Reading a Binder Against Hexosyltransferase

The target is a hexosyltransferase from rosids, and the sequence shown may be one domain of it.

Target sequence: MIYLDGDIQVYDNIDHLFDLPDGHFYAVMDCFCEKTWSHTPQYKIGYCQQCPEKVQWPTSELGPPPSLYFNAGMFVFEPDLETYHDLLNTLKVTPPTPFAEQDYLNMFFRKIYKPIPLAYNLVLAMLWRHPENVELDKVKVVHYCAAVSLIIQISIKGFD

Starting binder sequence: GESLDELIEKFKSYLVRLFRGEEYTEETFREASKLLKKVLRKAKESPPNEKTIKKIRILILAFAEYKARYAAKNAQ

Computed backbone of the complex, before any changes:
């Protein structure tokens, strides 16, 4: 299953993502540089998973680095039927804010999350937050709004 | 004159600077608008390939975001 938020534009074919191995949740890493992260240690020291070499995580002082955190505006996942129903039922009672739903999904899939390249979900802010990571020629999907419609559009495409 | 690729890079670099510096003034909005107009005019004169068109379309979306932030900042 490939999920795409309602506020996206697709510029290239992404069907090859259906060939990714099952058992993982595939999504693009989010950015810790936004003010929504201002209360976190990673934001305060300038650490971001999108450019971990710029500011290295001080393990001796702060313990292990934060877990990888994905943007939920696009993802690839092949659920079994029980997992699919559990996910839908939980999302129905989750507050309808994009942040609450994205936090829930990150908790739910933490152990099986595998990052995929930024080209599959370019959040526009990456153009100025991490311009060194953006190759416009390779971009396949652009996301220009928060994933508010995440609740509405979980679909199974080409799989049963 | 400047090539289309040079104008695109100039426009992209300017928008990046404006977002990073949070520069939402009448002058910077006018300059960004002028750069975009130059890009579009140059592209009409000699239609570019698909990869270049994609870059321009993505930057138009980035400019739409800049315009929204400019309007919000200057409405207060």
């Amino acid at each position: 299953m490939i999920y795409l938020d309602g506020d996206i534009q697709v510029y290239d074919n992404i069907d090859h993502l259906f060939d990714l191995p099952d058992g993982h949740f595939y999504a693009v890493m989010d950015c810790f540089c936004e003010k929504t992260w201002s209360h976190t240690p990673q934001y305060k020291i300038g650490y971001c998973q999108q450019c971990p070499e710029k500011v290295q995580w001080p393990t001796s002082e702060l313990g292990p680095p934060p877990s990888l955190y994905f943007n939920a505006g696009m993802f690839v996942f092949e659920p079994d039927l029980e997992t699919y129903h559990d996910l839908l039922n939980t999302l129905k009672v989750t507050p309808p804010t994009p942040f609450a739903e994205q936090d829930y999904l990150n908790m739910f899939f933490r152990k099986i999350y595998k990052p995929i390249p930024l080209a599959y979900n370019l959040v526009l802010a990456m153009l100025w937050r991490h311009p060194e990571n953006v190759e416009l020629d390779k971009v396949k999907v652009v996301h220009y709004c928060a994933a508010v419609s995440l609740i509405i559009q979980i679909s199974i495409k080409g799989f049963d | 004159g400047e090539s289309l690729d040079e104008l695109i890079e100039k426009f992209k670099s300017y928008l990046v600077r404006l977002f990073r510096g949070e520069e939402y003034t009448e002058e910077t909005f006018r300059e960004a608008s002028k750069l975009l107009k130059k890009v579009l005019r140059k592209a009409k004169e000699s239609p570019p390939n698909e990869k270049t068109i994609k870059k321009i379309r993505i930057l138009i979306l980035a400019f739409a975001e800049y315009k929204a932030r400019y309007a919000a900042k200057n409405a207060q």

Both the structures and the binding outcomes described here are computed, by scoring interfaces that a model generated, and none has been measured.

When lysine 51 to valine and arginine 57 to glutamate are introduced together into the parent, here the starting design, predicted binding to the target improves. Both positions lie on the binder's third helix. Lys51 makes only slight contact with the target's Asp137, whereas Val51 sits firmly against it. Arg57 rests on the target's Tyr11; Glu57 keeps that contact and adds a hydrogen bond to the same residue. Nearby, the binder's Lys54 gains a hydrogen bond to the backbone of Leu136, and Ala64 gains contact with Val148. A likely contribution is that Tyr11 now has a polar partner as well as a packing one, but the two substitutions are not separated. This mutant becomes the parent.

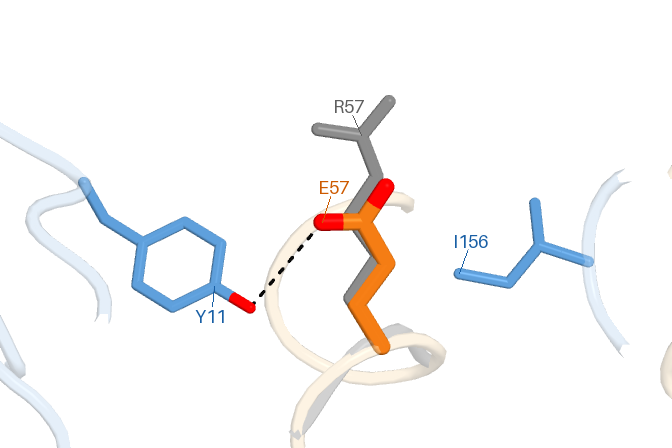
Close-up of arginine 57 to glutamate, with the old side chain in gray, the new one in orange, and the target's Tyr11 and Ile156 in blue. Dashes in these pictures mark polar contacts in a single prediction; the text follows the consensus of the predictions, so the two can differ.

The arginine 20 to tyrosine mutant's predicted affinity for the target decreases. Residue 20 is on the binder's first helix, facing the target's Trp128. The parent's arginine both packs against that tryptophan and hydrogen-bonds to its backbone. Tyrosine retains only a light touch, and a new contact between the binder's Glu57 and the target's Ile156 does not make up for it in the prediction. The lost hydrogen bond is a reasonable explanation. The parent stays as it was.

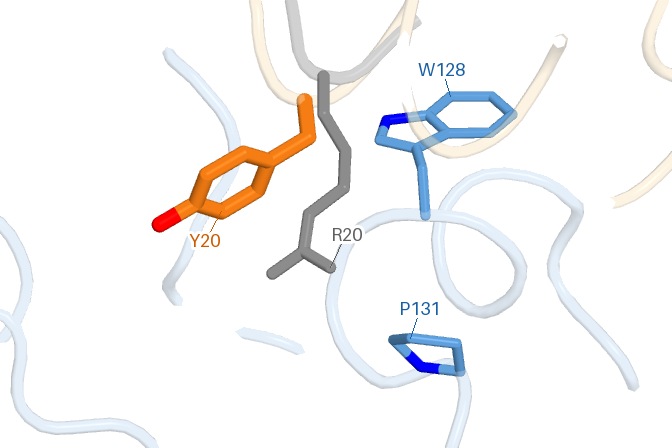
Close-up of arginine 20 to tyrosine, with the target's Trp128 and Pro131.

Introduce leucine 40 to proline, on the second helix, and what you get is essentially no predicted shift in binding. Leucine and proline both pack against the target's Phe159. Elsewhere, the binder's Lys55 gains contact with Asp137 while Ile58 loses its contact with Tyr11. Proline often disturbs helices, but no penalty appears here, perhaps because both side chains offer Phe159 a nonpolar surface. The substitution is not carried forward.

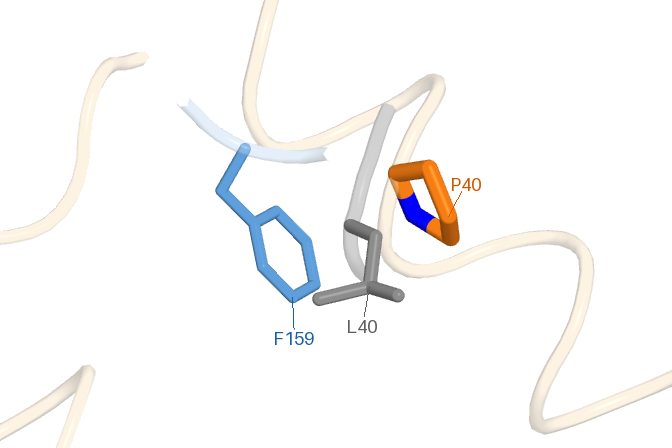
Close-up of leucine 40 to proline, with the target's Phe159.

Lysine 55 to isoleucine, isoleucine 58 to aspartate and leucine 61 to tyrosine, combined in one mutant and set against the parent: far weaker, by prediction. All three lie on the third helix. In the parent, Lys55 packs on the target's Leu136 and forms a salt bridge with Asp137; Ile58 is surrounded by Tyr11, Leu136, Val139 and Val142; Leu61 rests on Leu124, Tyr144 and Ile152. The model cannot place the mutant reliably, so its new contacts cannot be read. Putting a charged aspartate among mostly nonpolar neighbors is a plausible cause, though the trio cannot be untangled here. The parent is kept.

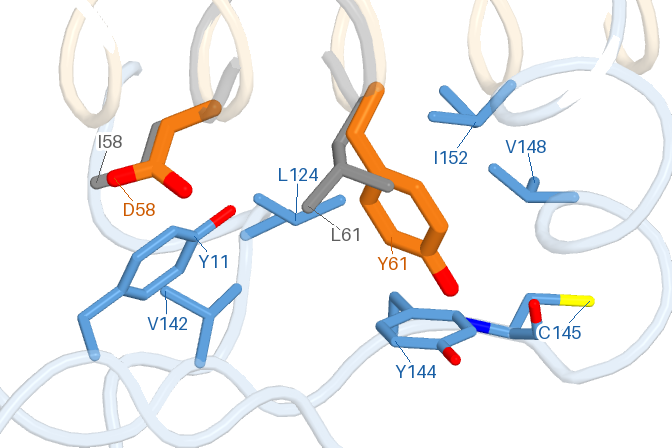
Close-up of isoleucine 58 to aspartate and leucine 61 to tyrosine, with the target's Tyr11, Leu124, Val142, Tyr144, Cys145, Val148 and Ile152.

With valine 16 to isoleucine, the binder is now expected to bind the target more readily. Residue 16 is on the first helix, and both side chains pack against the target's Trp128. The contact partner does not change, so the gain probably reflects isoleucine's slightly larger nonpolar surface against the broad aromatic ring. This mutant becomes the new parent, with Ile16 in place.

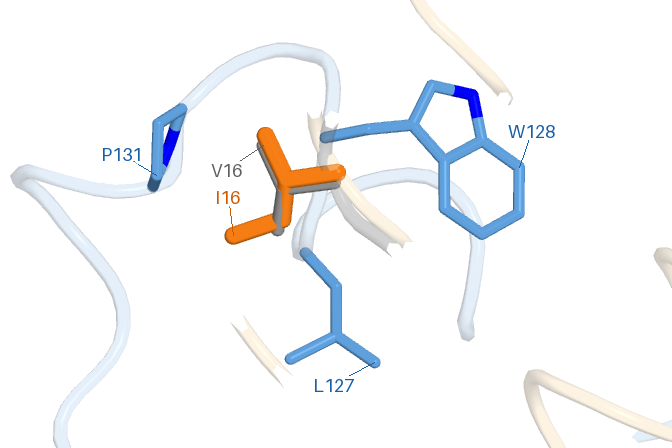
Close-up of valine 16 to isoleucine, with the target's Leu127, Trp128 and Pro131.

When lysine 12 to alanine and arginine 69 to glutamine are introduced into the parent, predicted binding weakens greatly. Lys12, on the first helix, only grazes the target's Leu136, and alanine makes no lasting contact at all. Arg69, on the third helix, sits near the target's Arg129, a like charge that might be expected to repel it; glutamine instead lightly touches Trp128. These small changes do not explain so large a drop, nor do they show which substitution matters more. Neither is carried forward.

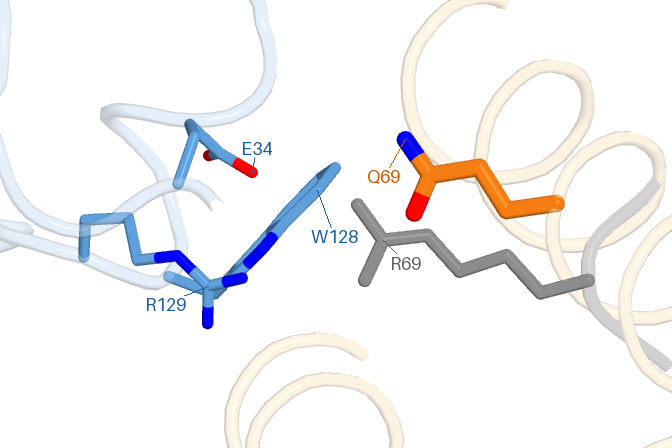
Close-up of arginine 69 to glutamine, with the target's Glu34, Trp128 and Arg129.

The isoleucine 58 to threonine mutant's predicted affinity for the target falls sharply. In the parent, Ile58 packs against the target's Tyr11, Leu136, Val139 and Val142. With threonine, the model finds no pose it can trust, so the replacement's contacts remain unknown. Threonine is smaller and carries a polar hydroxyl, which probably suits these largely nonpolar surroundings less well. Ile58 stays.

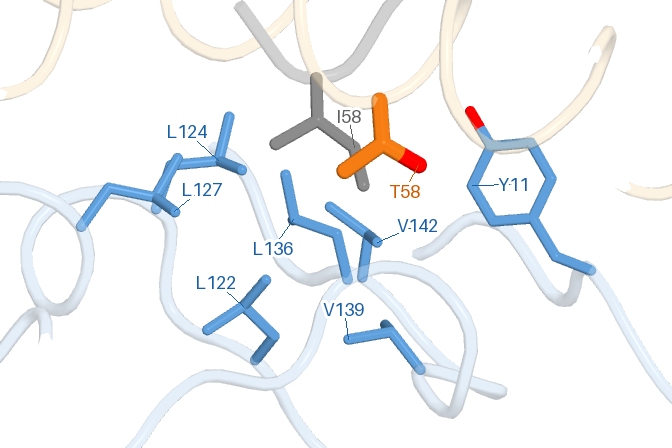
Close-up of isoleucine 58 to threonine, with the target's Tyr11, Leu122, Leu124, Leu127, Leu136, Val139 and Val142.

Introduce glutamate 57 to phenylalanine and what you get is a large predicted decline in binding. The parent's glutamate packs on the target's Tyr11, while phenylalanine only brushes Tyr11 and Ile156. The binder's Lys12 gains contact with Leu136, but Ile58 loses its contact with Tyr11. The larger, uncharged ring seems a poor replacement here, possibly because its bulk does not settle against the tyrosine. The parent remains unchanged.

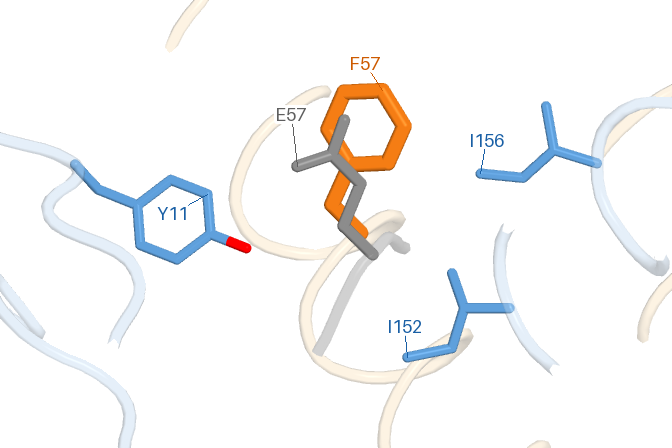
Close-up of glutamate 57 to phenylalanine, with the target's Tyr11, Ile152 and Ile156.

Isoleucine 58 to leucine, compared with the parent: much weaker, again by prediction. Leucine packs against the same target residues as isoleucine does, namely Tyr11, Leu136, Val139 and Val142. The contacts therefore offer no explanation. The two side chains are equal in size and both nonpolar but branch at different points, so a demand for a particular shape is one possibility. Isoleucine is retained.

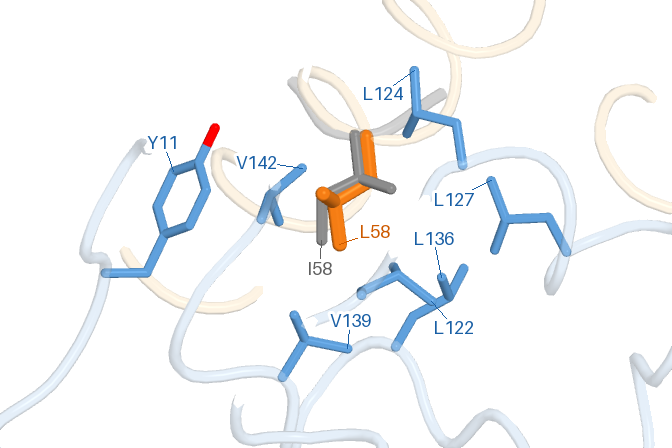
Close-up of isoleucine 58 to leucine, with the target's Tyr11, Leu122, Leu124, Leu127, Leu136, Val139 and Val142.

Given leucine 61 to glycine, the binder is now predicted to bind the target more readily. The parent's leucine packs on the target's Leu124 and Ile152; glycine, with no side chain beyond hydrogen, leaves only faint contacts there and with Tyr144 and Val148. Around it, the binder's Glu57 gains Ile152, Ile58 gains Leu122 and Glu65 gains Trp128, while Lys54 loses packing on Asp137 and Ile58 loses Tyr11 and Val139. Removing bulk may let the neighboring residues settle differently. This mutant becomes the parent, carrying Gly61.

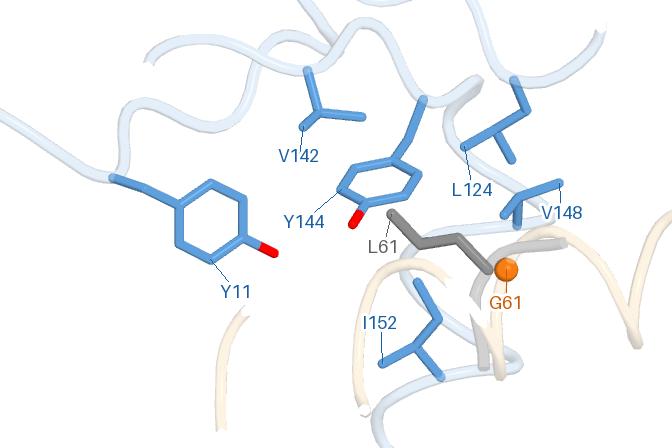
Close-up of leucine 61 to glycine, with the target's Tyr11, Leu124, Val142, Tyr144, Val148 and Ile152.

When phenylalanine 19 to methionine and glutamate 57 to glutamine are introduced into the parent, predicted binding is left essentially unchanged. On the first helix, Phe19 and Met19 both pack against the target's Trp128. On the third, Gln57 keeps the hydrogen bond to Tyr11 and the contact with Ile152, but gives up Ile156; the binder's Ala64 also loses Ile151. The retained polar contact suggests that residue 57 need not be charged. The pair is not carried forward.

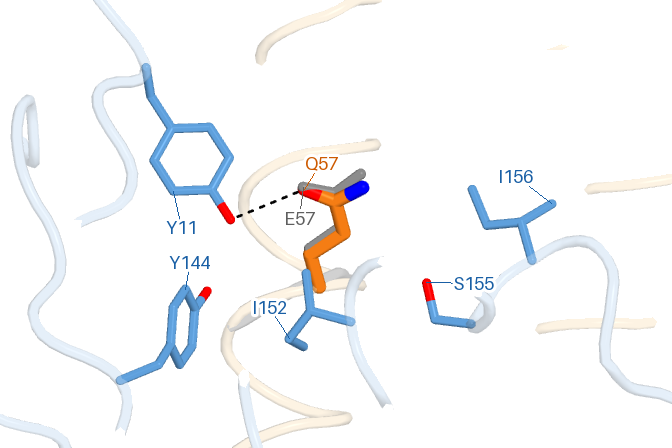
Close-up of glutamate 57 to glutamine, with the target's Tyr11, Tyr144, Ile152, Ser155 and Ile156.

The isoleucine 60 to serine mutant's predicted affinity for the target drops markedly. Ile60, on the third helix, packs against the target's Ile152, which the small, polar serine scarcely reaches. Ile16 also loses Leu127 and Trp128, despite new contacts from Ile58 to Val139, Leu59 to Leu136 and Arg69 to Trp128. Losing nonpolar contact with Ile152 is a likely part of the cause. The parent keeps Ile60.

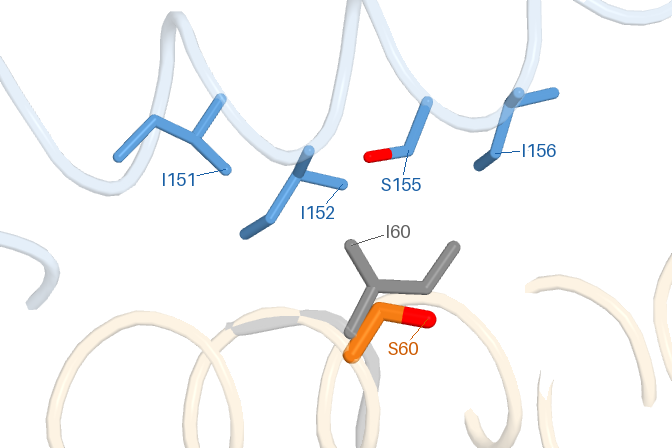
Close-up of isoleucine 60 to serine, with the target's Ile151, Ile152, Ser155 and Ile156.

Introduce lysine 55 to isoleucine on its own and what you get is no real predicted change in binding. Lysine's salt bridge with the target's Asp137 disappears, yet isoleucine still packs on both Asp137 and Leu136. The binder's Lys54 gains contact with Asp137, and Ile58 loses Leu122. Preserved packing may offset the lost charge pairing. The same substitution appeared in the earlier trio with Asp58 and Tyr61, and this result makes it a less likely source of that failure, although the parent has since changed. Lys55 stays.

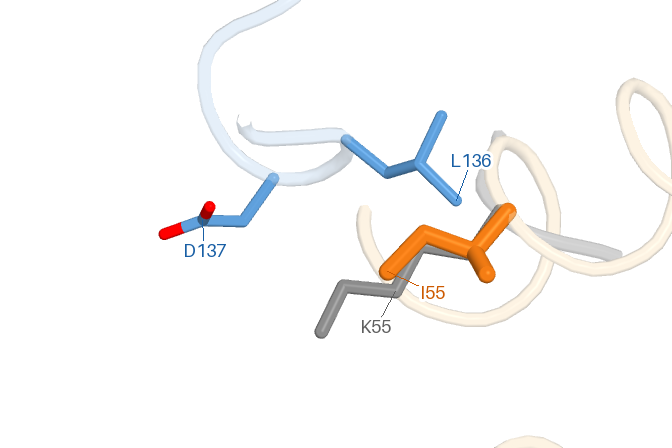
Close-up of lysine 55 to isoleucine, with the target's Leu136 and Asp137.

Lysine 44 to aspartate, lysine 54 to tyrosine and glycine 61 to threonine, together against the parent: predicted to be far weaker. Lys44, on the second helix, lightly touches the target's Asp160. Lys54, on the third, packs on Tyr11 and hydrogen-bonds to the backbone of Leu136, Asp137 and Val139. Gly61 makes only faint contacts. The mutant has no dependable modeled pose. Losing Lys54's hydrogen bonds is a plausible cause, but the three substitutions cannot be separated. None is kept.

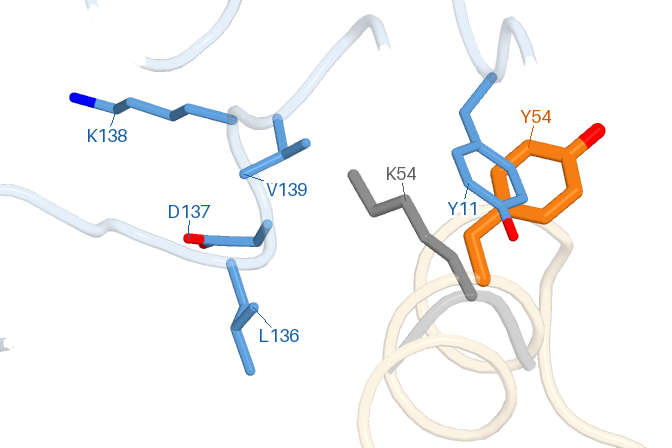
Close-up of lysine 54 to tyrosine, with the target's Tyr11, Leu136, Asp137, Lys138 and Val139.

With phenylalanine 19 to leucine, lysine 37 to glutamate and isoleucine 60 to serine, the binder is now expected to bind the target more readily. Leu19 still packs on the target's Trp128, and residue 37, on the second helix, has no lasting target contact before or after. Ser60 loses Ile60's contact with Ile152. Meanwhile, the binder's Ile58 gains Leu127, and Arg69 forms a salt bridge with the target's Glu34. That new charge pairing may help, but serine 60 alone was predicted to be harmful in this same parent, so its effect depends on its companions. All three substitutions are carried forward in the new parent.

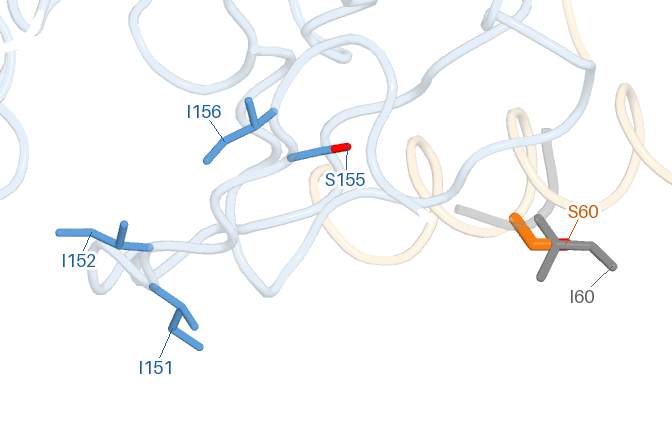
Close-up of isoleucine 60 to serine, with the target's Ile151, Ile152, Ser155 and Ile156.

When glutamate 23 to isoleucine and glutamate 57 to phenylalanine are introduced into the parent, predicted binding weakens severely. Residue 23 lies in a loop and has no steady target contact in either form. Phe57 loses the hydrogen bond to the target's Tyr11 but packs on Tyr11, Ile152, Ser155, Ile156 and Phe159. The binder's Ile53 gains Phe159 and Ile58 gains Val139, while Ile58 loses Leu127 and Arg69 loses its salt bridge with Glu34. Broader packing evidently does not compensate in the prediction, perhaps because polar pairings are lost. The parent is kept.

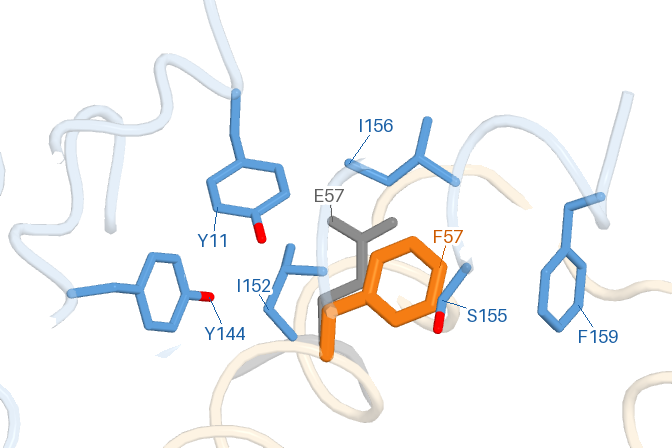
Close-up of glutamate 57 to phenylalanine, with the target's Tyr11, Tyr144, Ile152, Ser155, Ile156 and Phe159.

The overall best is therefore the mutant that brought in Leu19, Glu37 and Ser60, on top of Val51, Glu57, Ile16 and Gly61. It is predicted to bind far better than the starting design.

Best binder sequence: GESLDELIEKFKSYLIRLLRGEEYTEETFREASKLLEKVLRKAKESPPNEVTIKKIEILSGAFAEYKARYAAKNAQ

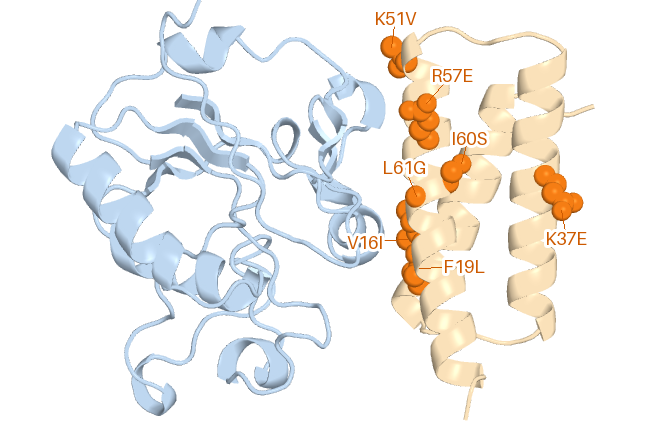
The whole complex, with the target in pale blue, the binder in pale orange, and the side chains that differ from the starting design shown as orange spheres.

What the predictions favor is a nonpolar center with polar contacts around it. At the center is the binder's Ile58, beside the target's Leu122, Leu127, Leu136 and Val142. Threonine and leucine each cost a great deal there, and aspartate failed as part of a trio, so isoleucine is the choice to keep. On the first helix, the target's Trp128 favors nonpolar side chains at 16 and 19: isoleucine improves on valine at 16, while 19 appears to accept phenylalanine, methionine or leucine, the last two seen only in combinations. Arginine at 20 is worth keeping for its hydrogen bond to the backbone of Trp128.

On the third helix, position 57 favors a side chain that can hydrogen-bond to the target's Tyr11. Glutamate does so, and glutamine seems to serve similarly, but phenylalanine is best avoided. Lys54 reaches the backbone of Leu136, Asp137 and Val139 and is probably worth preserving, though its replacement was tested only in company. Position 55 accepts lysine or isoleucine, and Val51 fits beside Asp137 in the best design. Glycine is favored over leucine at 61; bulkier tyrosine and threonine appeared only in failed combinations. Arg69 can pair with the target's Glu34, and changing it together with Lys12 was costly. Serine at 60 calls for caution: harmful alone, it belongs to the best design only alongside Leu19 and Glu37. More contact is not automatically better, and a substitution should be judged in the background that will carry it.